Fitting a minibinder to RfaH

An exposed patch of greasy and aromatic side chains, bordered by charges, poses a chemical problem: a binder must cover the nonpolar surface without leaving polar groups stranded away from water. Here the patch belongs to RfaH, a NusG-family transcriptional activator from Methylacidiphilum, and the binder is a helical protein of 67 residues. All structures and binding outcomes are computed from modelled interfaces, not measured.

Target sequence: MEKRWSEQSFWYCLSIQPKKEKLAVENLKKENIEVFFPQFQYQKIRSRKTSLVLEPLFPGYLFAKFNLYSKLTFVRSTKGVRKVVHFGSSYPVIPDSFIEELRIQFGEEGIKTIRERIDVGSTINIAEGPFQGYSCIVLGFIPAKERVRVLLEWLGRAVQIEVNLKEIAANGLTLFKKDMEMTDR

Starting binder: MKKIIIKLLFLLFLFFILYEEFEKKTKNKEKIKRVEEIGEKFIKAVENLDLKKAEELFKEFIKIINQ

Here is the predicted structure of the unmutated complex.
């Protein structure tokens, strides 16, 4: 049996109980566990009404930095936390550089405001890649990367992906060639 | 470089979501073992910023869970 001898903390991904992200963040912070929960906010136009919406970048998941050896049981037992993401006995570590990139995009508070107007709720079709033929709904917009965040329905499950803004705007049809291709080039 | 990190992040989260759904629904121990092995390799590819390898493993994963 392998023992965890590392005294070092790493970032892990946590699966969160539905609608309990805020509670989980609060409870983890009370235990002095560093948490990062990226969200974006945007104006949503629905039925002639405009509202300000706050949505997680990765619904149902957030990041926490802790020592796996000493803290796993506390973290996975924290109210609001469903589990620490793992494949069998392996708990994937999220590299620090990935979290730092998200901090650059979302700020230290983890909330990025989208100021450009884009019609949220528009339906588009994915034209290429592993998700070819699926419809998705525009959720938001990432102006620094000229990308649109969309909600893809796959295997009865909604997933968020980024697609190139120019491919959406240029055609009026759904063409997500290179951004959905798993082989770049 | 930063484009690669963002692509890997979204690919990683798609993997996590689909893996959890697969694990809930599947009782085939051999299939679960295959997917766990792919997941471990996938994580290594992500850690090494190897987008091509990560995408290849993701396609293999999708193929298995769709059966």
């Amino acid at each position: 049996m392998e023992k965890r001898w590392s005294e070092q903390s790493f970032w892990y991904c946590l699966s969160i109980q539905p609608k309990k992200e805020k509670l989980a963040v609060e409870n983890l912070k009370k235990e002095n566990i560093e948490v990062f929960f990226p969200q974006f906010q945007y104006q949503k136009i629905r039925s002639r009404k405009t509202s300000l919406v706050l949505e997680p970048l990765f619904p149902g998941y957030l990041f926490a930095k802790f020592n796996l050896y000493s803290k796993l049981t506390f973290v996975r037992s924290t109210k609001g936390v469903r589990k620490v993401v793992h494949f069998g006995s392996s708990y994937p570590v999220i590299p620090d550089s990935f979290i730092e990139e998200l901090r650059i995009q979302f700020g230290e508070e983890g909330i990025k405001t989208i100021r450009e107007r884009i019609d949220v709720g528009s339906t588009i079709n994915i034209a290429e890649g592993p998700f070819q033929g699926y419809s998705c709904i525009v959720l938001g917009f990432i102006p620094a990367k000229e990308r649109v965040r969309v909600l893809l329905e796959w295997l009865g499950r909604a997933v968020q992906i980024e697609v190139n803004l120019k491919e959406i705007a240029a055609n009026g049809l759904t063409l997500f060639k290179k951004d959905m291709e798993m082989t770049d080039r | 470089m930063k484009k690669i990190i963002i692509k890997l992040l979204f690919l990683l989260f798609l993997f996590f979501i689909l893996y959890e759904e697969f694990e809930k629904k599947t009782k085939n121990k051999e299939k679960i073992k295959r997917v766990e092995e792919i997941g471990e390799k996938f994580i290594k590819a992500v850690e090494n910023l190897d987008l091509k390898k990560a995408e290849e493993l993701f396609k293999e994963f999708i193929k298995i869970i769709n059966q």

Each step makes substitutions in the running best, initially the starting binder, and is compared with it. Because substitutions arrive together, explanations are inferences.

1. Q: Which direction does predicted binding move with L9T, E20I and E21R? A: Sharply downward. On the binder's first helix, Leu9 lies against target Phe98 and Leu102, while the smaller, polar Thr9 holds neither. Ile20 still touches target Tyr61 but loses the glutamate's hydrogen bond to it and salt bridge to target Lys83. Arg21 gives up a salt bridge to target Arg157. Any of these losses could matter.

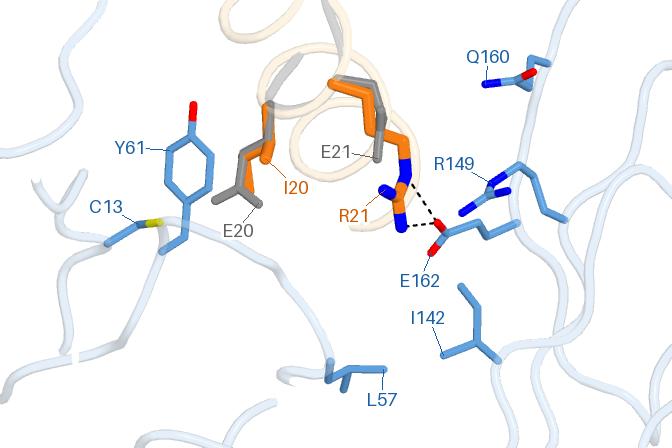
E20I and E21R near target Tyr61 and Glu162, with the old binder laid onto the new pose; old side chains are gray, new ones orange and target residues blue. Throughout, dashed lines are the polar contacts of just the one model drawn; only those that persist from model to model count as bonds in the text.

2. Q: Are L8W, E20Y and E21A likely to hurt the interaction? A: Yes, the predicted harm is large. The variant cannot be placed reliably, so its contacts are unknown. It removes the acids that pair with target Lys83 and Arg157, and puts a bulky ring where binder Leu8 meets target Phe98.

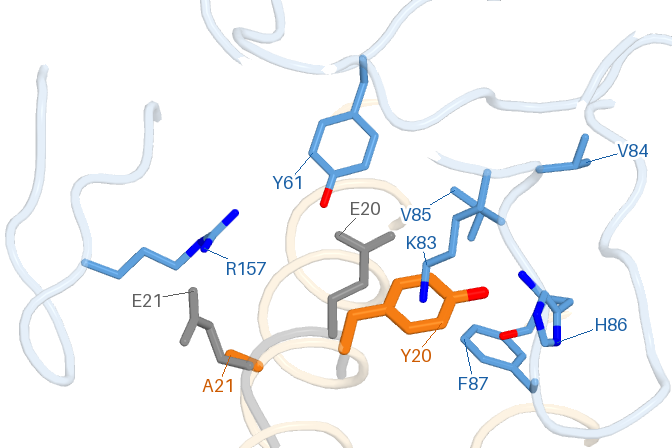
E20Y and E21A, with the variant laid onto the earlier pose, near target Tyr61, Lys83 and Arg157.

3. Q: Are F16Y, E20K and E55D expected to increase affinity? A: No; little change is expected, and the running best stays. Binder Phe16 nestles among target Cys13, Val85, Phe87, Pro92 and Ile94. The variant docks differently, with neither Tyr16 nor Lys20 keeping a lasting contact, and position 55, on the third helix, has none either way. This tie therefore says little about what the original site tolerates.

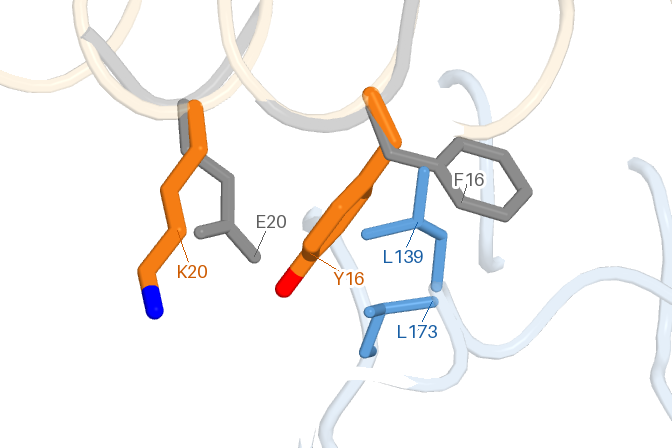
F16Y and E20K, with the old binder laid onto the new pose, and target Leu139 and Leu173.

4. Q: Are L9E, E20D and E40V likely to strengthen predicted binding? A: No, they probably weaken it greatly. Binder Asp20 hydrogen-bonds to target Ser15 and Tyr61 and pairs with Arg82 and Lys83, while Val40, on the second helix, only grazes target Phe87. Glu9, however, lets go of target Leu102 and sets a charge against Phe98. The cost of shielding that charge from water may outweigh the polar gains.

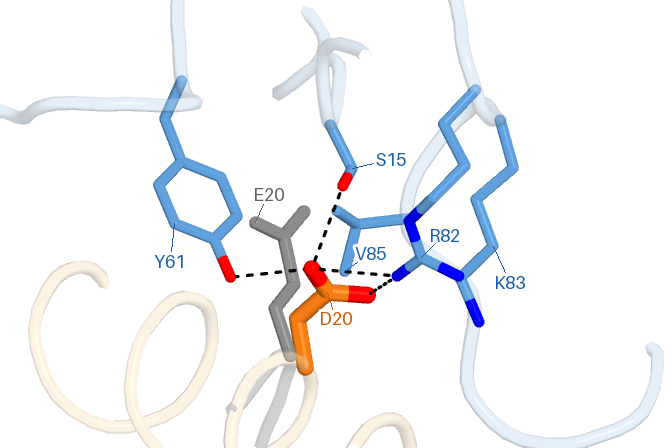
E20D, with the old binder laid onto the new pose, among target Ser15, Tyr61, Arg82 and Lys83.

5. Q: Which way does predicted binding go with F13I, E20P and E23N? A: Far downward, and no dependable complex emerges. The substitutions remove the binder ring resting on target Phe58 and Tyr61, along with both acids paired with target Lys83. Proline also lacks the backbone NH that a helix needs, so it may distort the main binding helix.

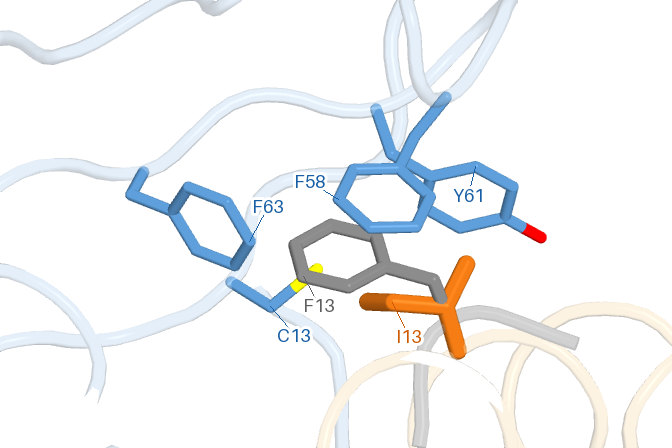
F13I with target Cys13, Phe58, Tyr61 and Phe63.

6. Q: Would I6R, L9I and Y19F be likely to hurt the interaction? A: No, it is predicted to stay about the same, and none is kept. Binder Arg6 adds a salt bridge to target Glu101, Ile9 retains target Phe98 and Leu102, and Phe19 meets target Phe87 as the tyrosine does. Binder Lys2 and Leu49 lose their contacts, perhaps offsetting the gains.

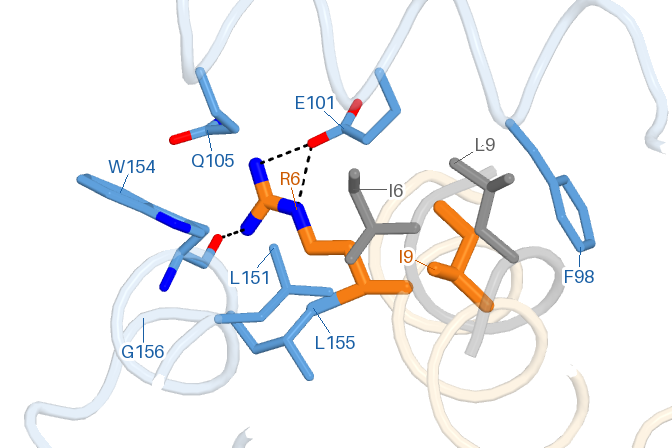
I6R and L9I with target Phe98, Glu101 and Gln105.

7. Q: Is higher affinity expected from I6R, L9I and N66S? A: No; essentially no change is expected. Binder Arg6 and Ile9 behave as in step 6, while the shorter Ser66, near the binder's end, merely brushes the target Trp154 that Asn66 leans on. Again the extra salt bridge brings no net benefit, possibly because water competes well for exposed charges.

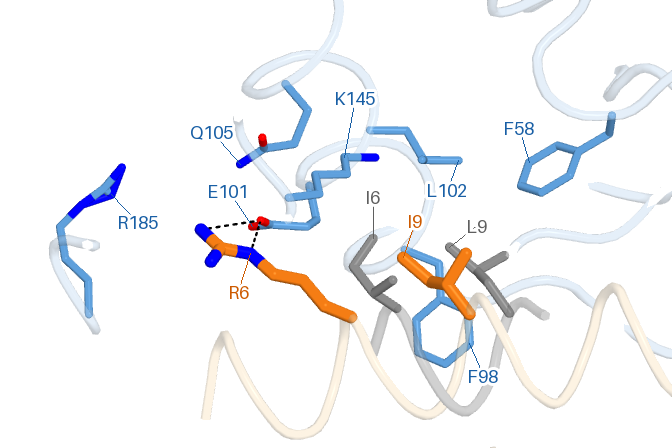
L9I and I6R with target Phe58, Phe98, Glu101 and Leu102.

8. Q: Are K3E, I17A and Y19F likely to strengthen modelled binding? A: Yes, likely, and this variant becomes the running best. Binder position 3 stays clear of the target. Ala17 keeps target Tyr61 but releases Val159, and Phe19 stays on target Phe87. The binder resettles, its Glu36 hydrogen-bonding to the backbone of target Gly88 and its Lys24 moving away from the like-charged target Arg82. The smaller alanine may permit this seating, though no variant tests it alone.

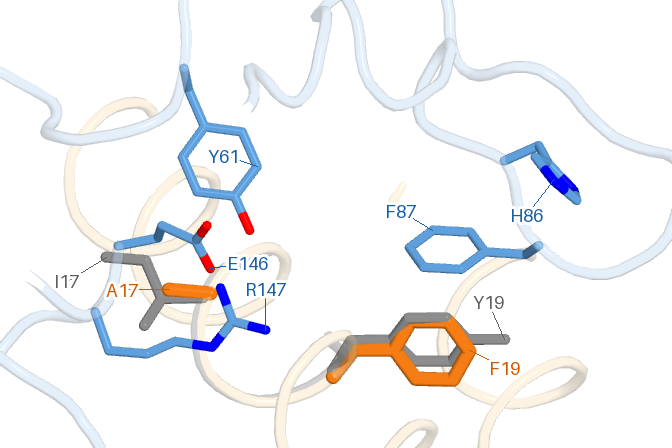
I17A and Y19F, with the old binder laid onto the new pose, near target Tyr61, His86 and Phe87.

9. Q: Which direction does predicted binding move with I6L, E40H and I43M? A: Upward, and all three are carried forward. Binder Glu40 touches target Ser90; His40 also lies against target Phe87 and hydrogen-bonds to its backbone. Flexible Met43 keeps target Phe87 and Pro92, while Leu6 keeps target Glu101 but leaves Pro130. A closer fit of the second helix to this target loop is a plausible cause.

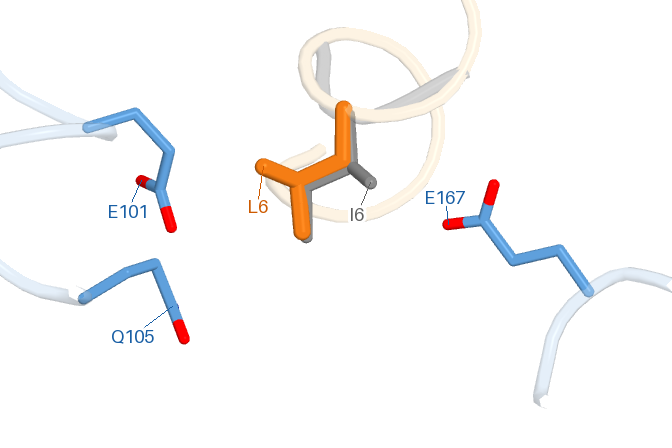
I6L, with the old binder laid onto the new pose, beside target Glu101 and Gln105.

10. Q: Are E3N, L9Y and L18I likely to hurt the interaction? A: Yes, they are predicted to hurt it badly. Yet each adds contact: binder Asn3 hydrogen-bonds to target Arg147, Ile18 reaches target Trp154, and Tyr9 adds target Phe58 and Phe63 to Phe98 and Leu102. The contact gains do not explain the decline, although tyrosine may crowd this nonpolar pocket or bury an unpaired hydroxyl.

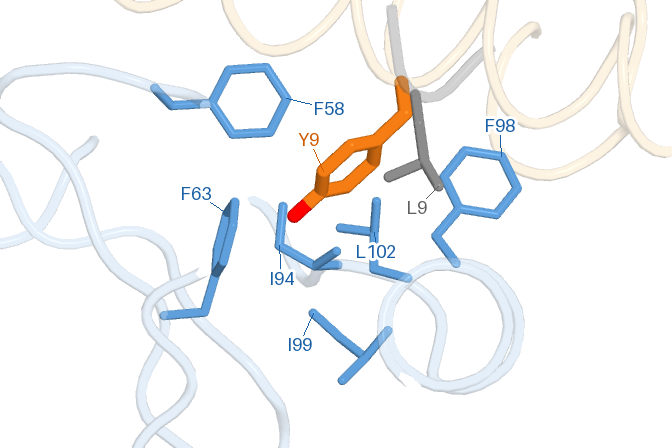
L9Y among target Phe58, Phe63, Phe98 and Leu102.

11. Q: Should F13Y, K25W and G39V be expected to increase affinity? A: No; a decrease is expected. Binder Tyr13 keeps target Phe58 and Tyr61, Trp25 finds no partner, and Val39 presses on the target Phe87 that glycine only skims. Meanwhile binder Glu20 loses its salt bridge to target Lys83. The added bulk may nudge the helix out of position.

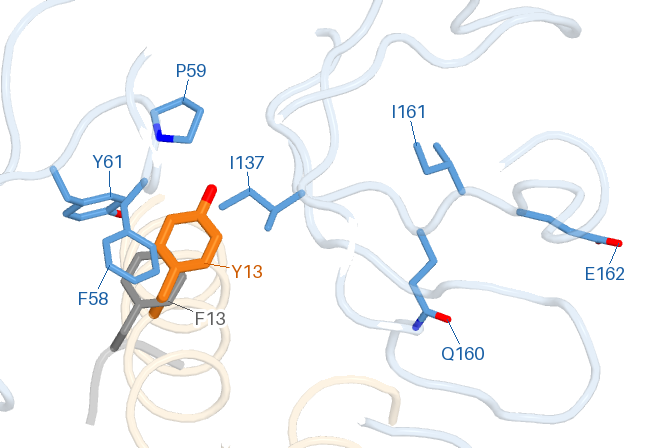
F13Y with target Phe58, Pro59 and Tyr61.

12. Q: Are K2L, F19V and H40Y predicted to strengthen binding? A: No, they are predicted to weaken it. Binder Leu2 still meets target Glu101, but without a complementary charge. Val19 offers target Phe87 a smaller surface, and Tyr40 loses histidine's backbone hydrogen bond, scarcely reaching that loop. Binder Glu20 again parts from target Lys83, suggesting a looser fit in this region.

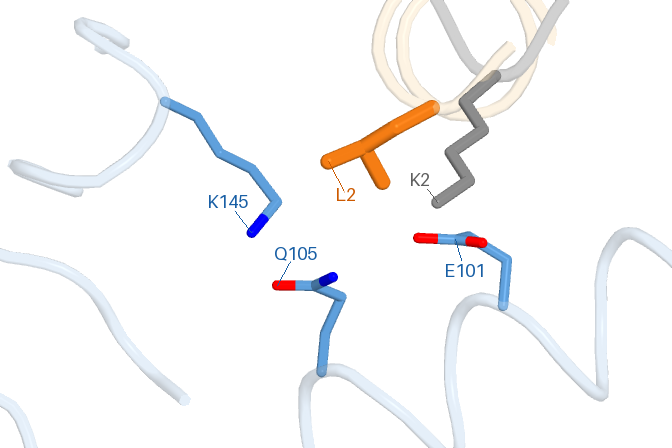
K2L with target Glu101, Gln105 and Lys145.

13. Q: Where does predicted binding go with K7E, H40N and L49G? A: Nowhere; it stays roughly flat, and the running best stands. Binder Glu7 gains a salt bridge to target Arg147 where lysine has no partner. Asn40 trades target Phe87 for a hydrogen bond to Ser90, and Gly49, in a binder loop, loses target Phe98. Gains and losses may cancel.

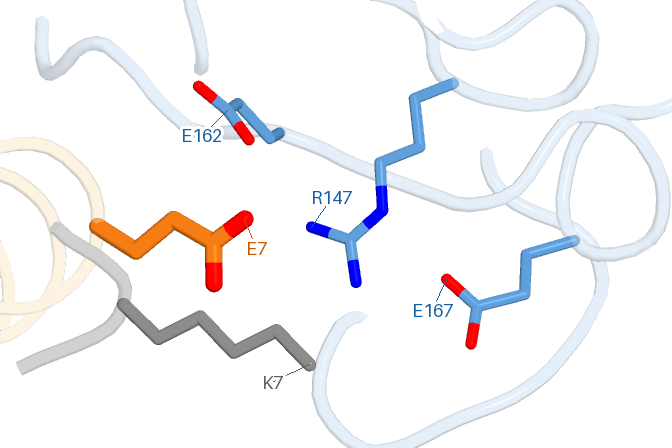
K7E with target Arg147, Glu162 and Glu167.

14. Q: Would K7E, L9I and F13M be likely to hurt the interaction? A: No, they are predicted to help, and this variant becomes the running best. Binder Met13 keeps target Phe58 and Tyr61 and extends to Cys13 and Phe63. Ile9 adds target Phe58, while Glu7 has no persistent partner this time. L9I also appears in two neutral steps, so methionine is an attractive, unproven explanation: its unbranched chain can bend into spaces that a rigid ring cannot.

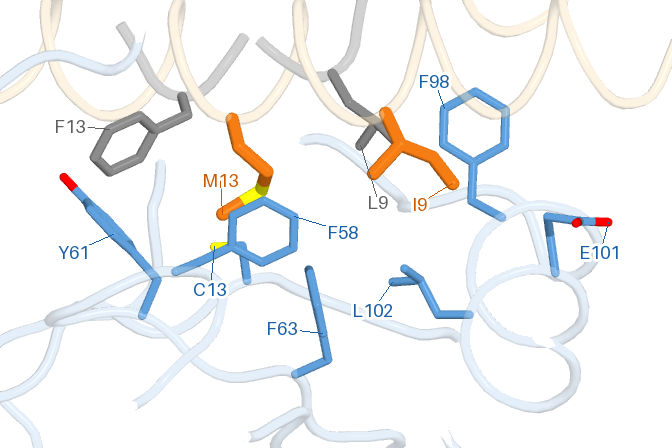
F13M and L9I among target Cys13, Phe58, Tyr61, Phe63, Phe98 and Leu102.

15. Q: Are E7L, E21Q and G39A expected to increase affinity? A: No; no real change is expected, and none is adopted. Binder positions 7 and 21 have no stable target partner before or after. Ala39 gains contact with target Phe87 as binder His40 loses it, which may be an even exchange.

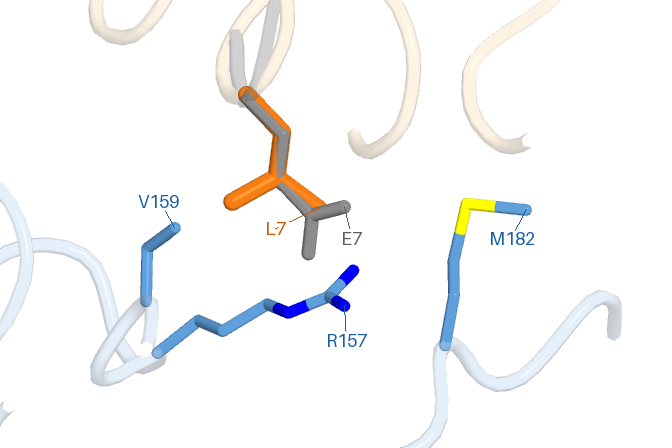
E7L, with the old binder laid onto the new pose, and target Arg157, Val159 and Met182.

16. Q: Are I9T, F16K and F19A likely to strengthen predicted binding? A: No, they probably weaken it severely, and the modelled placement is unreliable. Binder position 9 turns polar beside target Phe98 and Leu102, a charge replaces Phe16 in its hydrophobic pocket, and position 19 loses the ring against target Phe87. Stripping this much nonpolar surface plausibly leaves too little to anchor the helix.

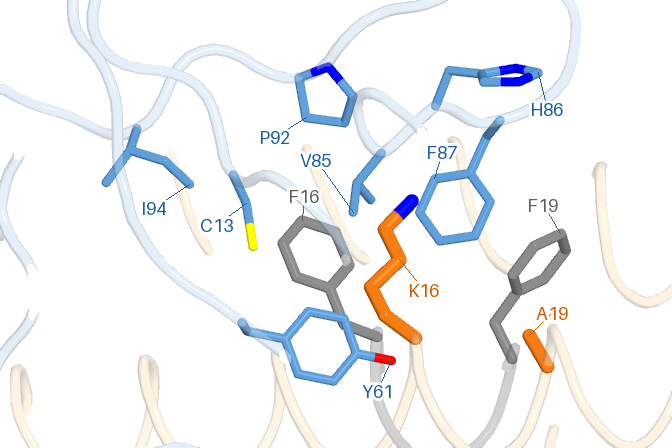
F16K and F19A with target Cys13, Val85, Phe87, Pro92 and Ile94.

The overall best is the step 14 design, which carries K3E, I6L, K7E, L9I, F13M, I17A, Y19F, E40H and I43M. It is predicted to bind far better than the starting binder, with a confidently modelled interface.

Final binder: MKEIILELIFLLMLFFALFEEFEKKTKNKEKIKRVEEIGHKFMKAVENLDLKKAEELFKEFIKIINQ

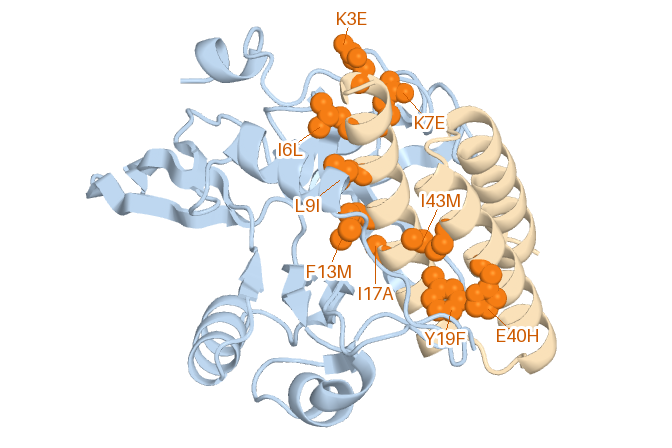
The final complex, with the target pale blue, the binder pale orange and side chains that differ from the start as orange spheres.

The predictions favor a nonpolar stripe along the binder's first helix: leucine or isoleucine at 9 against target Phe98 and Leu102, methionine at 13 among target Phe58, Tyr61 and Phe63, and phenylalanine at 16 beside target Val85 and Pro92. Small alanine suits binder position 17. Target Phe87 is well served by an aromatic ring at 19, with His40 and Met43 from the second helix. At the polar edge, the favored designs keep Glu20 and Glu23 facing target Tyr61, Arg82 and Lys83.

The predictions disfavor variants with polar, charged or oversized residues at binder position 9, isoleucine or tyrosine at 13, lysine at 16, small residues at 19 or proline at 20, though each is tested only alongside other substitutions. Extra salt bridges at the rim bring no evident gain, and a well-fitted hydrophobic centre appears to matter more than simply adding contacts.